# Substitutions in a minibinder against YedF

The target is the bacterial selenium metabolism protein YedF.

Target sequence: MNNVVDARGLSCPLPVLKAKEAIEKGDEKIEVLVDNNTALENVTRLAKSKGFAVVHQKSVEGDWQIFISREKS

Starting minibinder sequence: SNVVLNDDEIEKLIKKFIKRLKKLLAKLAKKKIKKGKKEKALKYVKEILIQADGYFNDLKKKPGLTLKEFEREEKEFMRNVVAYFDQN

A model of the two together, with the target as the first chain:
Amino acid sequence: MNNVVDARGLSCPLPVLKAKEAIEKGDEKIEVLVDNNTALENVTRLAKSKGFAVVHQKSVEGDWQIFISREKS
Amino acid sequence: SNVVLNDDEIEKLIKKFIKRLKKLLAKLAKKKIKKGKKEKALKYVKEILIQADGYFNDLKKKPGLTLKEFEREEKEFMRNVVAYFDQN
Repeated sequence: MNNVVDARGLSCPLPVLKAKEAIEKGDEKIEVLVDNNTALENVTRLAKSKGFAVVHQKSVEGDWQIFISREKS
Repeated sequence: SNVVLNDDEIEKLIKKFIKRLKKLLAKLAKKKIKKGKKEKALKYVKEILIQADGYFNDLKKKPGLTLKEFEREEKEFMRNVVAYFDQN
């Protein structure tokens, strides 16, 4: 079961804050949904700054799916 | 109201906004302060300031940014910050 953070329809700084909450819970794999490029960039930057791997893709509806996973150590 | 802002005007508006945001964040954080919640609140204050600095300085790159547009962005950002602290 994926840990999904739906941040579509939210504007700065909310997508990053919601992603930060998920990361700080200790989740190993997180999916974040956003609907604009600014949120994509900012969530990606946050996740990478915490040592996570980030992959993204556009959904069928045109939103961004951001897949955040802790890098293996 | 629909006057296009130059870079100097935008910079002055950003500085004024950041001052107002810092005052708001201090007020909101005080309401959340216990020792354990103080550390969490300060981390979120820091992140919010980082996001504000990046977002509003990126607005300087937008050609044709008007005062009305800038003020709308300020209000939305402030509303989001207040709503976030109300939920957490």

All structures and binding outcomes here are predictions from a computed interface, and none is measured.

## Tyr84 to His and Asn88 to Tyr

What happens when binder Tyr84, in helix 3, becomes His and loop residue Asn88 becomes Tyr?

Predicted affinity falls, so the starting sequence remains the working design. Tyr84 lies against target Leu14, Leu17 and Glu21 and hydrogen bonds to that glutamate, which Asn88 only grazes. The variant cannot be placed reliably, but a smaller ring may cover the leucines less well.

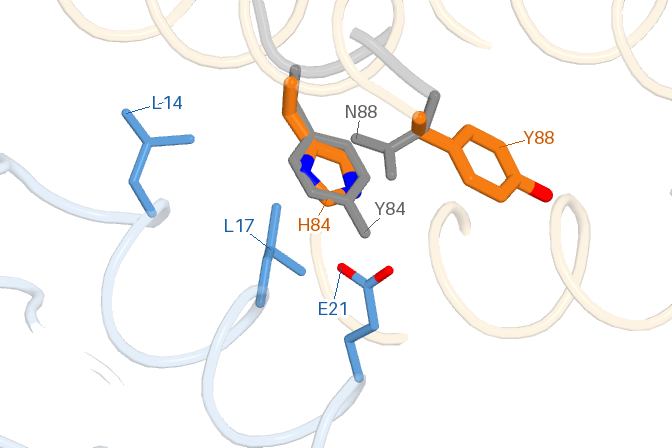
Tyr84 to His and Asn88 to Tyr, with old side chains gray, new ones orange, and target Leu14, Leu17 and Glu21 blue. In every panel, a dashed line is a polar contact in that particular model; the description keeps to bonds found in a majority of the models.

## Gln51 to Glu and Glu76 to Asp

How does the binder fare with Gln51 to Glu in helix 2 and Glu76 to Asp in helix 3?

The pair is predicted to be damaging, and its bound geometry is uncertain. Gln51 rests on target Pro13 and Val16, while Glu76 hydrogen bonds to target Ser11. A charge beside nonpolar residues may be costly, though the shorter Asp76 could also contribute.

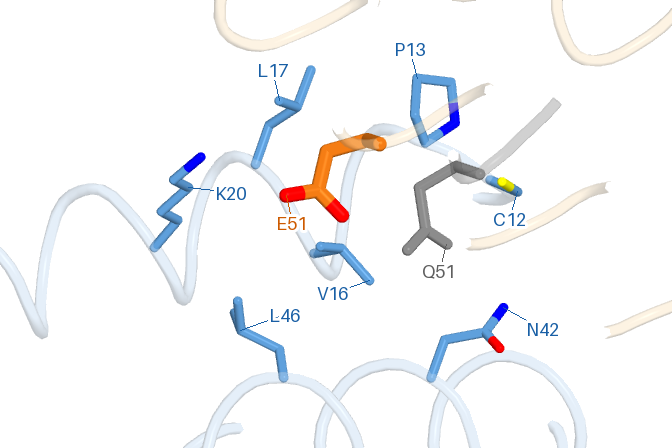
Gln51 to Glu among target residues including Pro13, Val16 and Asn42.

## Tyr44 to His and Ile48 to Met

What follows from changing Tyr44 to His and Ile48 to Met, both in binder helix 2?

A large predicted loss follows. In the working design, Tyr44 leans on target Lys20 and Glu21, and Ile48 meets target Leu17. No dependable model of the new contacts emerges, but flexible methionine might fit the leucine less snugly than branched isoleucine.

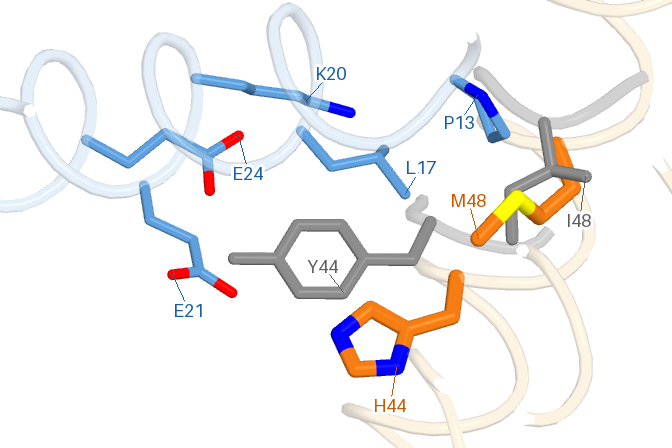
Tyr44 to His and Ile48 to Met near target Leu17, Lys20 and Glu21.

## Tyr44 to Asp

What does binder Tyr44 to Asp do on its own?

It is predicted to be advantageous and enters the working design. The ring's packing against target Lys20 and Glu21 gives way to a salt bridge with Lys20, and binder Gln51 gains contact with target Asn42. Pairing with the lysine appears to outweigh having the like charge of target Glu24 nearby.

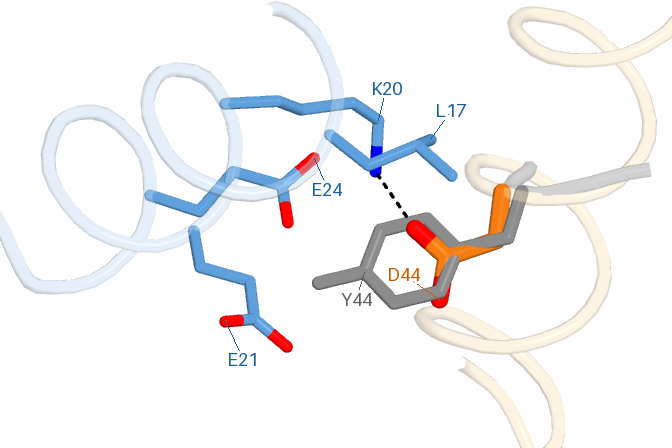
Tyr44 to Asp beside target Leu17, Lys20, Glu21 and Glu24.

## Tyr55 to His and Asn80 to Gly

How does the binder respond to Tyr55 to His in helix 2 with Asn80 to Gly in helix 3?

Predicted affinity falls sharply, and the variant has no trustworthy placement. Tyr55 touches target Cys12. Asn80 hydrogen bonds to target Ser11 and to the backbone of Ser11 and Cys12, and also contacts target Leu14. Glycine has no side chain to do this and tends to loosen helices.

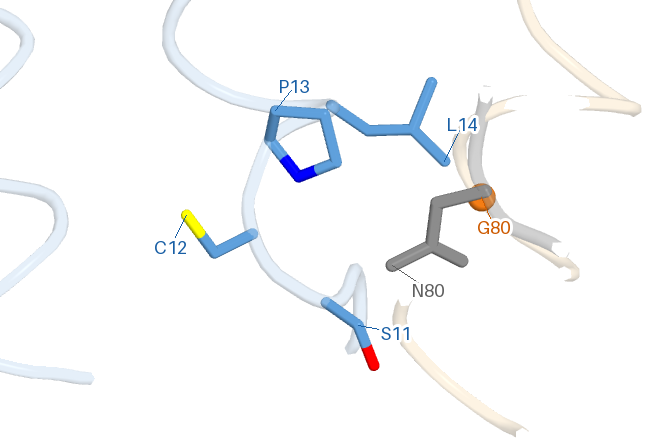
Asn80 to Gly facing target Ser11, Cys12, Pro13 and Leu14.

## Phe77 to Trp and Val81 to Trp

What comes of Phe77 to Trp and Val81 to Trp, one turn apart in binder helix 3?

The combination is predicted to be severely damaging. Phe77 sits against target Cys12 and Pro13, and Val81 meets the same proline. The new contacts are unresolved, but two bulky indole rings may be more than this target loop can accommodate.

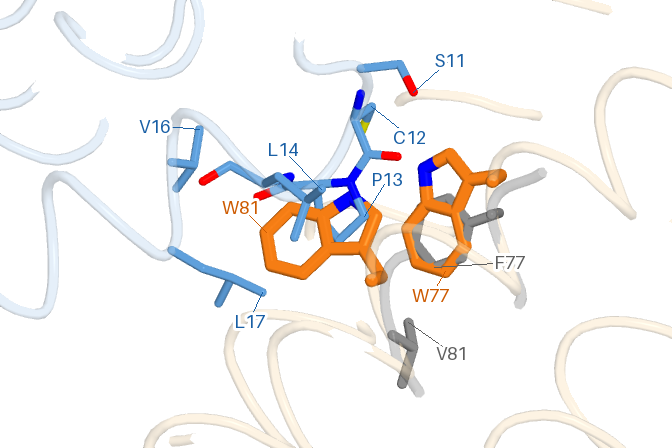
Phe77 to Trp and Val81 to Trp, overlaid on the working design's pose, near target Cys12, Pro13 and Leu14.

## Tyr55 to His

What happens when binder Tyr55 to His is made alone?

It is predicted to be tolerated, with no real change, and Tyr55 stays. Histidine keeps the contact with target Cys12, while binder Asp44 is no longer close to target Glu24. This points to Asn80 to Gly as the likely source of the earlier paired loss.

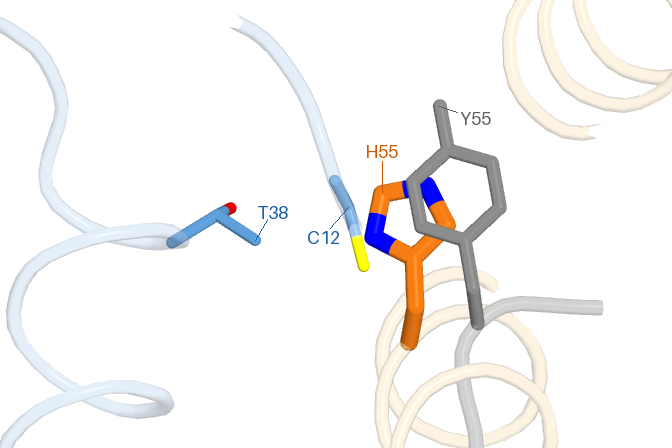
Tyr55 to His next to target Cys12 and Thr38.

## Lys40 to Arg and Phe77 to Trp

What is the effect of Lys40 to Arg, in binder helix 2, together with Phe77 to Trp?

The result is a large predicted loss, with no reliable bound structure. Lys40 forms a salt bridge with target Glu21, and Phe77 covers target Cys12 and Pro13. Arginine preserves the charge, and both variants containing Trp77 fare badly, so tryptophan is the likelier cause, although it is not tested alone.

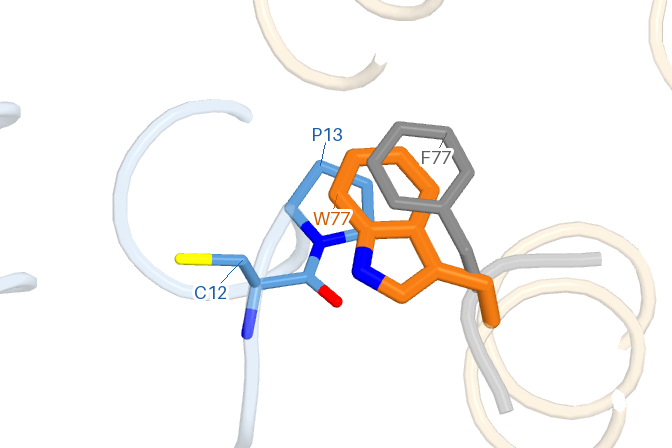
Phe77 to Trp beside target Cys12 and Pro13.

## Lys43 to Asp and Gly54 to Phe

How do Lys43 to Asp and Gly54 to Phe, both in helix 2, affect the binder?

Predicted affinity rises greatly, and both join the working design. Lys43 only brushes target Lys20 and Glu24, whereas Asp43 forms salt bridges with target Lys20 and Lys50, despite the nearby Glu24. Phe54 reaches target Arg45, where glycine has no lasting contact.

Elsewhere, binder Lys40 pairs with target Glu24 while nearing Lys20, and binder Glu47 trades target Leu17 for Leu46. Better charge matching, added packing and a steadier helix without glycine could all contribute.

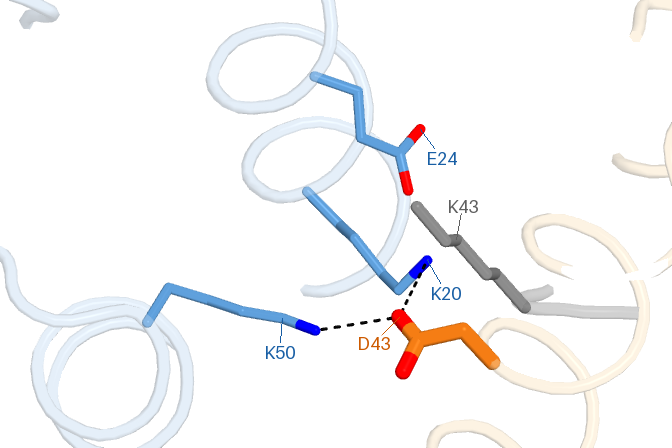
Lys43 to Asp among target Lys20, Glu24 and Lys50.

## Asp43 to Lys and Glu47 to Trp

What if binder Asp43 returns to Lys while Glu47, a turn along helix 2, becomes Trp?

This is predicted to be highly damaging. The salt bridges from position 43 to target Lys20 and Lys50 vanish, as does the one from binder Lys40 to target Glu24. Trp47 keeps contact with target Lys20 and Leu46 but exchanges Val16 for Ser49. A hydrogen bond gained between binder Tyr84 and target Glu21 apparently cannot offset the lost charge pairing.

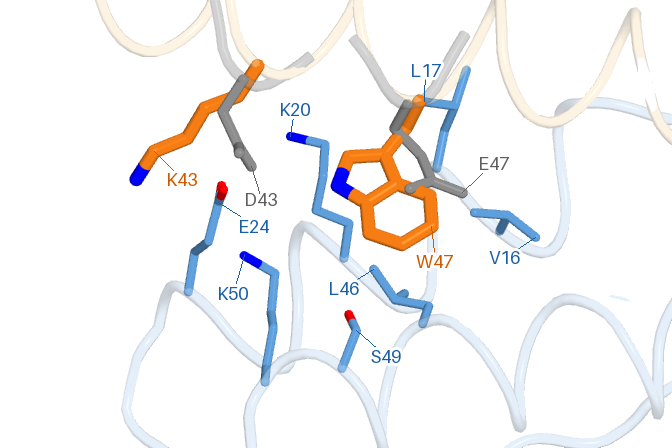
Asp43 to Lys and Glu47 to Trp near target Lys20, Leu46, Ser49 and Lys50.

## Glu76 to Val

What does Glu76 to Val do in binder helix 3?

Predicted affinity holds about level, and the working design keeps Glu76. The glutamate touches and hydrogen bonds to target Ser11, which valine scarcely reaches. That bond seems to add little, perhaps because water can satisfy the same groups.

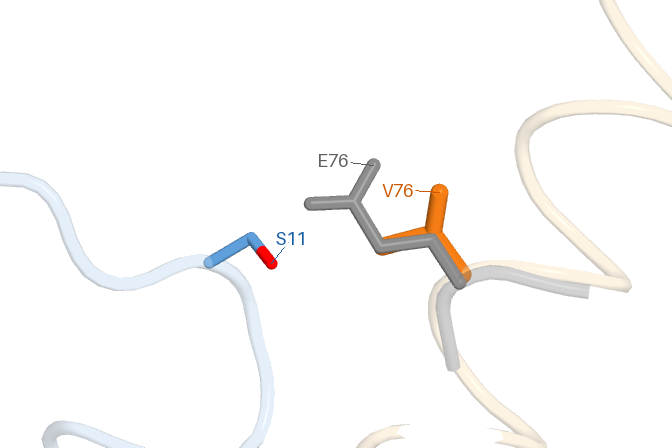
Glu76 to Val opposite target Ser11.

## Val3 to Asp and Tyr55 to Phe

How does a variant with Val3 to Asp, in a binder loop, and Tyr55 to Phe compare?

Both are predicted to be tolerated as a pair, without a gain, and neither is kept. Position 3 makes no persistent target contact with either side chain. Phe55 meets target Cys12 as tyrosine does, suggesting that the hydroxyl is dispensable.

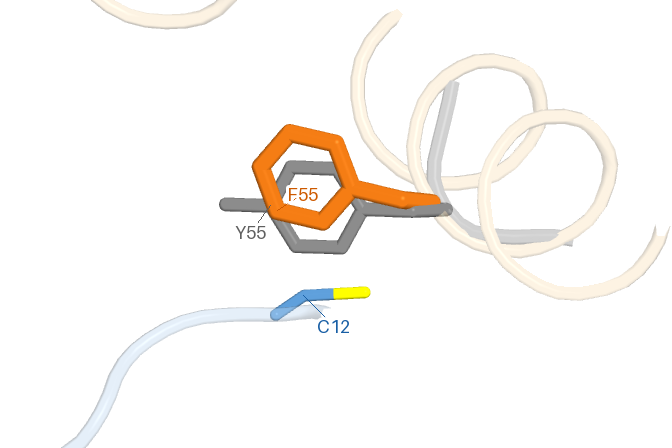
Tyr55 to Phe alongside target Cys12.

## Asp43 to Trp and Glu47 to Leu

What results from Asp43 to Trp and Glu47 to Leu in the binder?

Predicted affinity falls steeply. Trp43 lies across target Lys20, Glu24 and Lys50 but cannot form salt bridges, while Leu47 retains the contacts with target Val16, Lys20 and Leu46. Again binder Lys40 loses its pairing with target Glu24, and binder Tyr84 gains a hydrogen bond to target Glu21. Nonpolar packing seems a poor replacement for complementary charge on this patch.

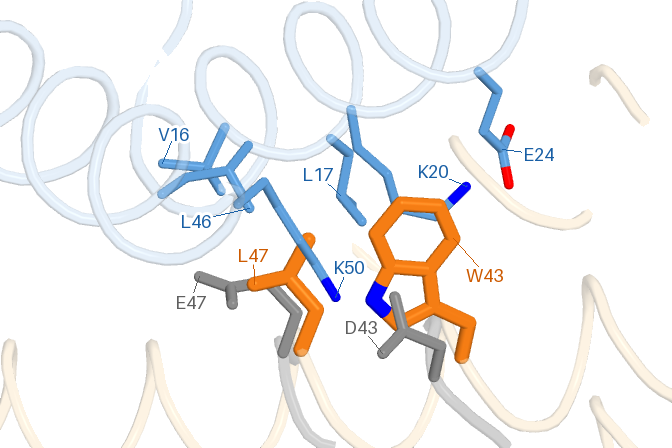
Asp43 to Trp and Glu47 to Leu with target Val16, Lys20, Glu24, Leu46 and Lys50.

## Asp43 to Phe and Glu76 to Gly

Where do Asp43 to Phe and Glu76 to Gly leave the binder?

They bring a large predicted loss and an uncertain binding position. Phenylalanine cannot reproduce the salt bridges to target Lys20 and Lys50, and glycine gives up the side chain that bonds to target Ser11. Since valine is tolerated at position 76, suspicion rests mainly on Phe43, though glycine could also weaken helix 3.

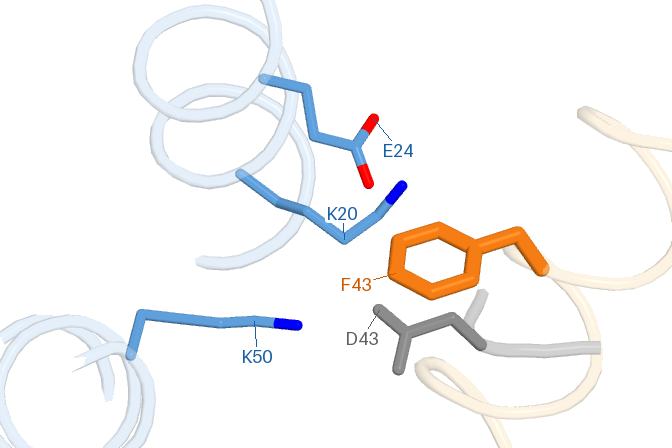
Asp43 to Phe facing target Lys20, Glu24 and Lys50.

## Gln51 to Asn and Asn80 to Ile

What happens with binder Gln51 to Asn plus Asn80 to Ile?

The variant is predicted to be damaging. Asn51 preserves the contacts with target Pro13, Val16 and Asn42, including a hydrogen bond to the last. Ile80 rests on target Ser11, Pro13 and Leu14 but lacks asparagine's hydrogen bonds to Ser11 and Cys12.

Binder Glu76 also loses its bond to target Ser11 and binder Glu47 leaves target Val16, while binder Ile50 reaches target Arg45. The missing hydrogen bonds to the loop are the most plausible cause.

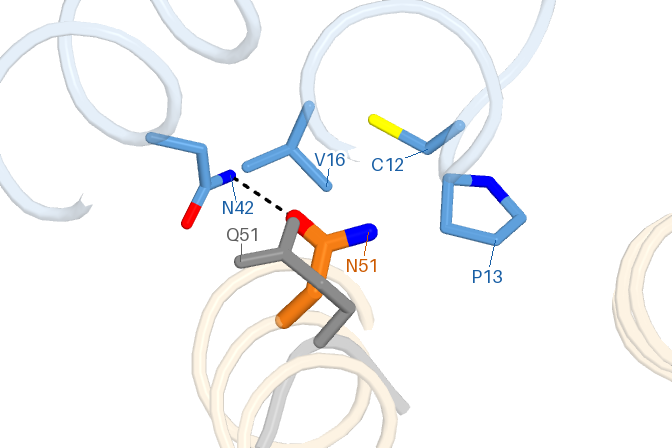
Gln51 to Asn near target Cys12, Pro13, Val16 and Asn42.

## Glu47 to Gln and Glu76 to Lys

How does the binder take Glu47 to Gln with Glu76 to Lys?

Predicted affinity is essentially unchanged, so both glutamates stay. Gln47 still meets target Lys20 and Leu46, though not Val16, and Lys76 touches target Ser11 without a hydrogen bond. Neither negative charge appears essential, which fits position 43 being the main factor in the losses where 43 and 47 change together.

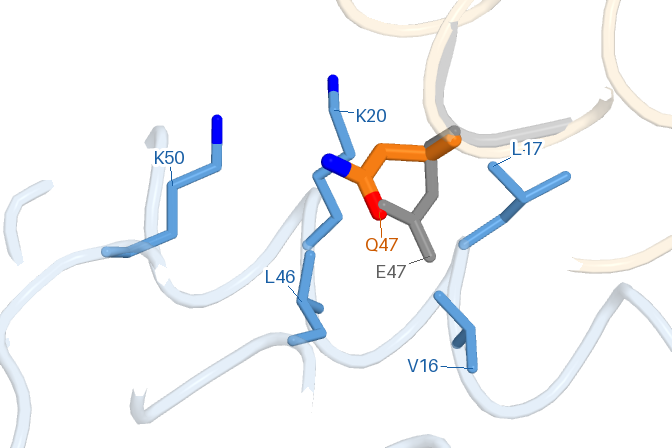
Glu47 to Gln among target residues including Val16, Lys20 and Leu46.

## Phe77 to Met

What is the outcome of Phe77 to Met in binder helix 3?

The substitution is predicted to be tolerated but offers no advantage, and Phe77 remains. Methionine keeps the contact with target Cys12 and drops that with Pro13. An aromatic ring seems unnecessary, so the trouble in the tryptophan variants may be size.

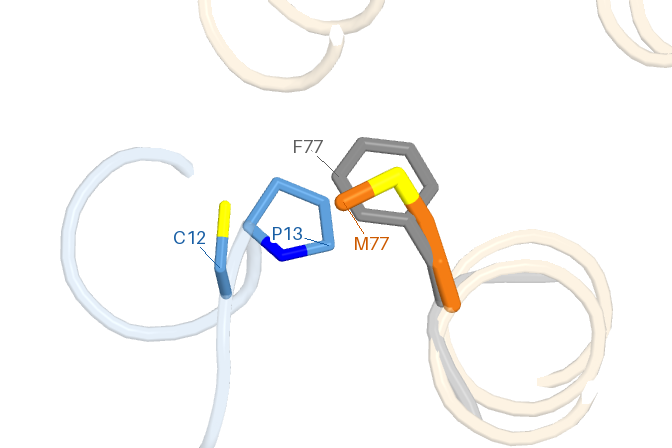
Phe77 to Met beside target Cys12 and Pro13.

## Phe54 to Leu and Tyr55 to Arg

What do the neighboring substitutions Phe54 to Leu and Tyr55 to Arg do in binder helix 2?

They give a predicted gain and pass into the working design. Phe54 lies against target Arg45, whereas Leu54 only skims Arg45 and Asn42. Arg55 touches target Cys12, as tyrosine does. These contacts do not explain the gain. Both new residues favor helices, which might help, but neither can be credited separately.

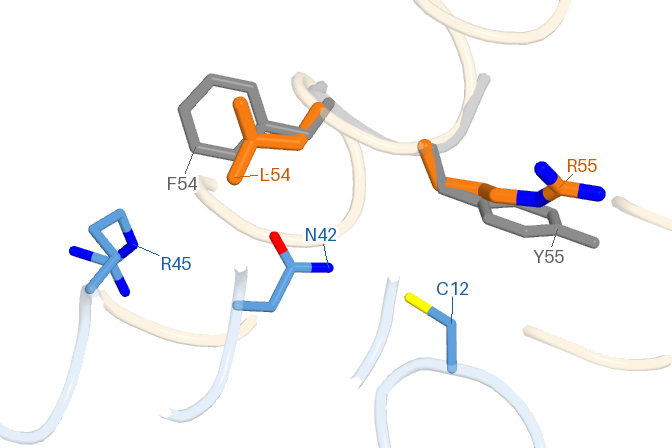
Phe54 to Leu and Tyr55 to Arg with target Cys12, Asn42 and Arg45.

## Glu76 to Ile

How does binder Glu76 to Ile compare with the working design?

There is no appreciable predicted gain or loss, and Glu76 is retained. Isoleucine gives up the hydrogen bond to target Ser11 and makes only glancing contact with it, much as valine does.

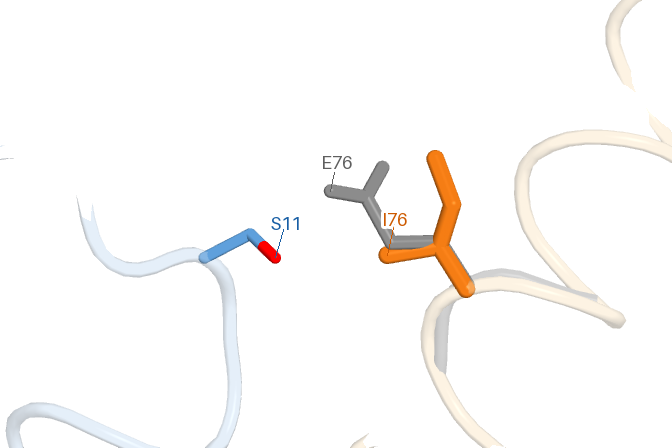
Glu76 to Ile opposite target Ser11.

## The resulting design

The best design in the series carries Lys43 to Asp, Tyr44 to Asp, Gly54 to Leu and Tyr55 to Arg. Its predicted affinity is far above that of the start, and its interface is modelled with confidence.

Final sequence: SNVVLNDDEIEKLIKKFIKRLKKLLAKLAKKKIKKGKKEKALDDVKEILIQADLRFNDLKKKPGLTLKEFEREEKEFMRNVVAYFDQN

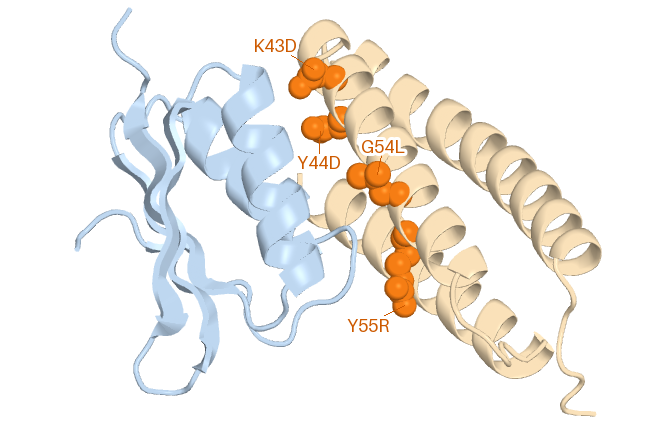
The whole final complex, with the target pale blue, the binder pale orange and the side chains that differ from the start as orange spheres.

## What YedF wants from a binder

The predictions favor short acidic side chains at binder positions 43 and 44, where both pair with target Lys20 and Asp43 also reaches target Lys50. Only Asp44 shows its benefit alone, but every variant that replaces Asp43, always alongside another substitution, suffers a large predicted loss. Binder Lys40 completes the charge pattern opposite target Glu24.

At the target's Ser11 to Pro13 loop, the models favor binder Asn80 for its hydrogen bonds and a moderately sized nonpolar residue, Phe or Met, at position 77. Binder Ile48, a neutral amide at 51 and Tyr84 cover the surface around target Pro13, Val16 and Leu17 and seem worth keeping, though the evidence comes from paired substitutions. Binder Leu54 and Arg55 are favored together, while positions 55 and 76 accept varied side chains.

The predictions argue against positive or aromatic residues at binder position 43, tryptophans at 77 and 81, and glycine or isoleucine in place of Asn80.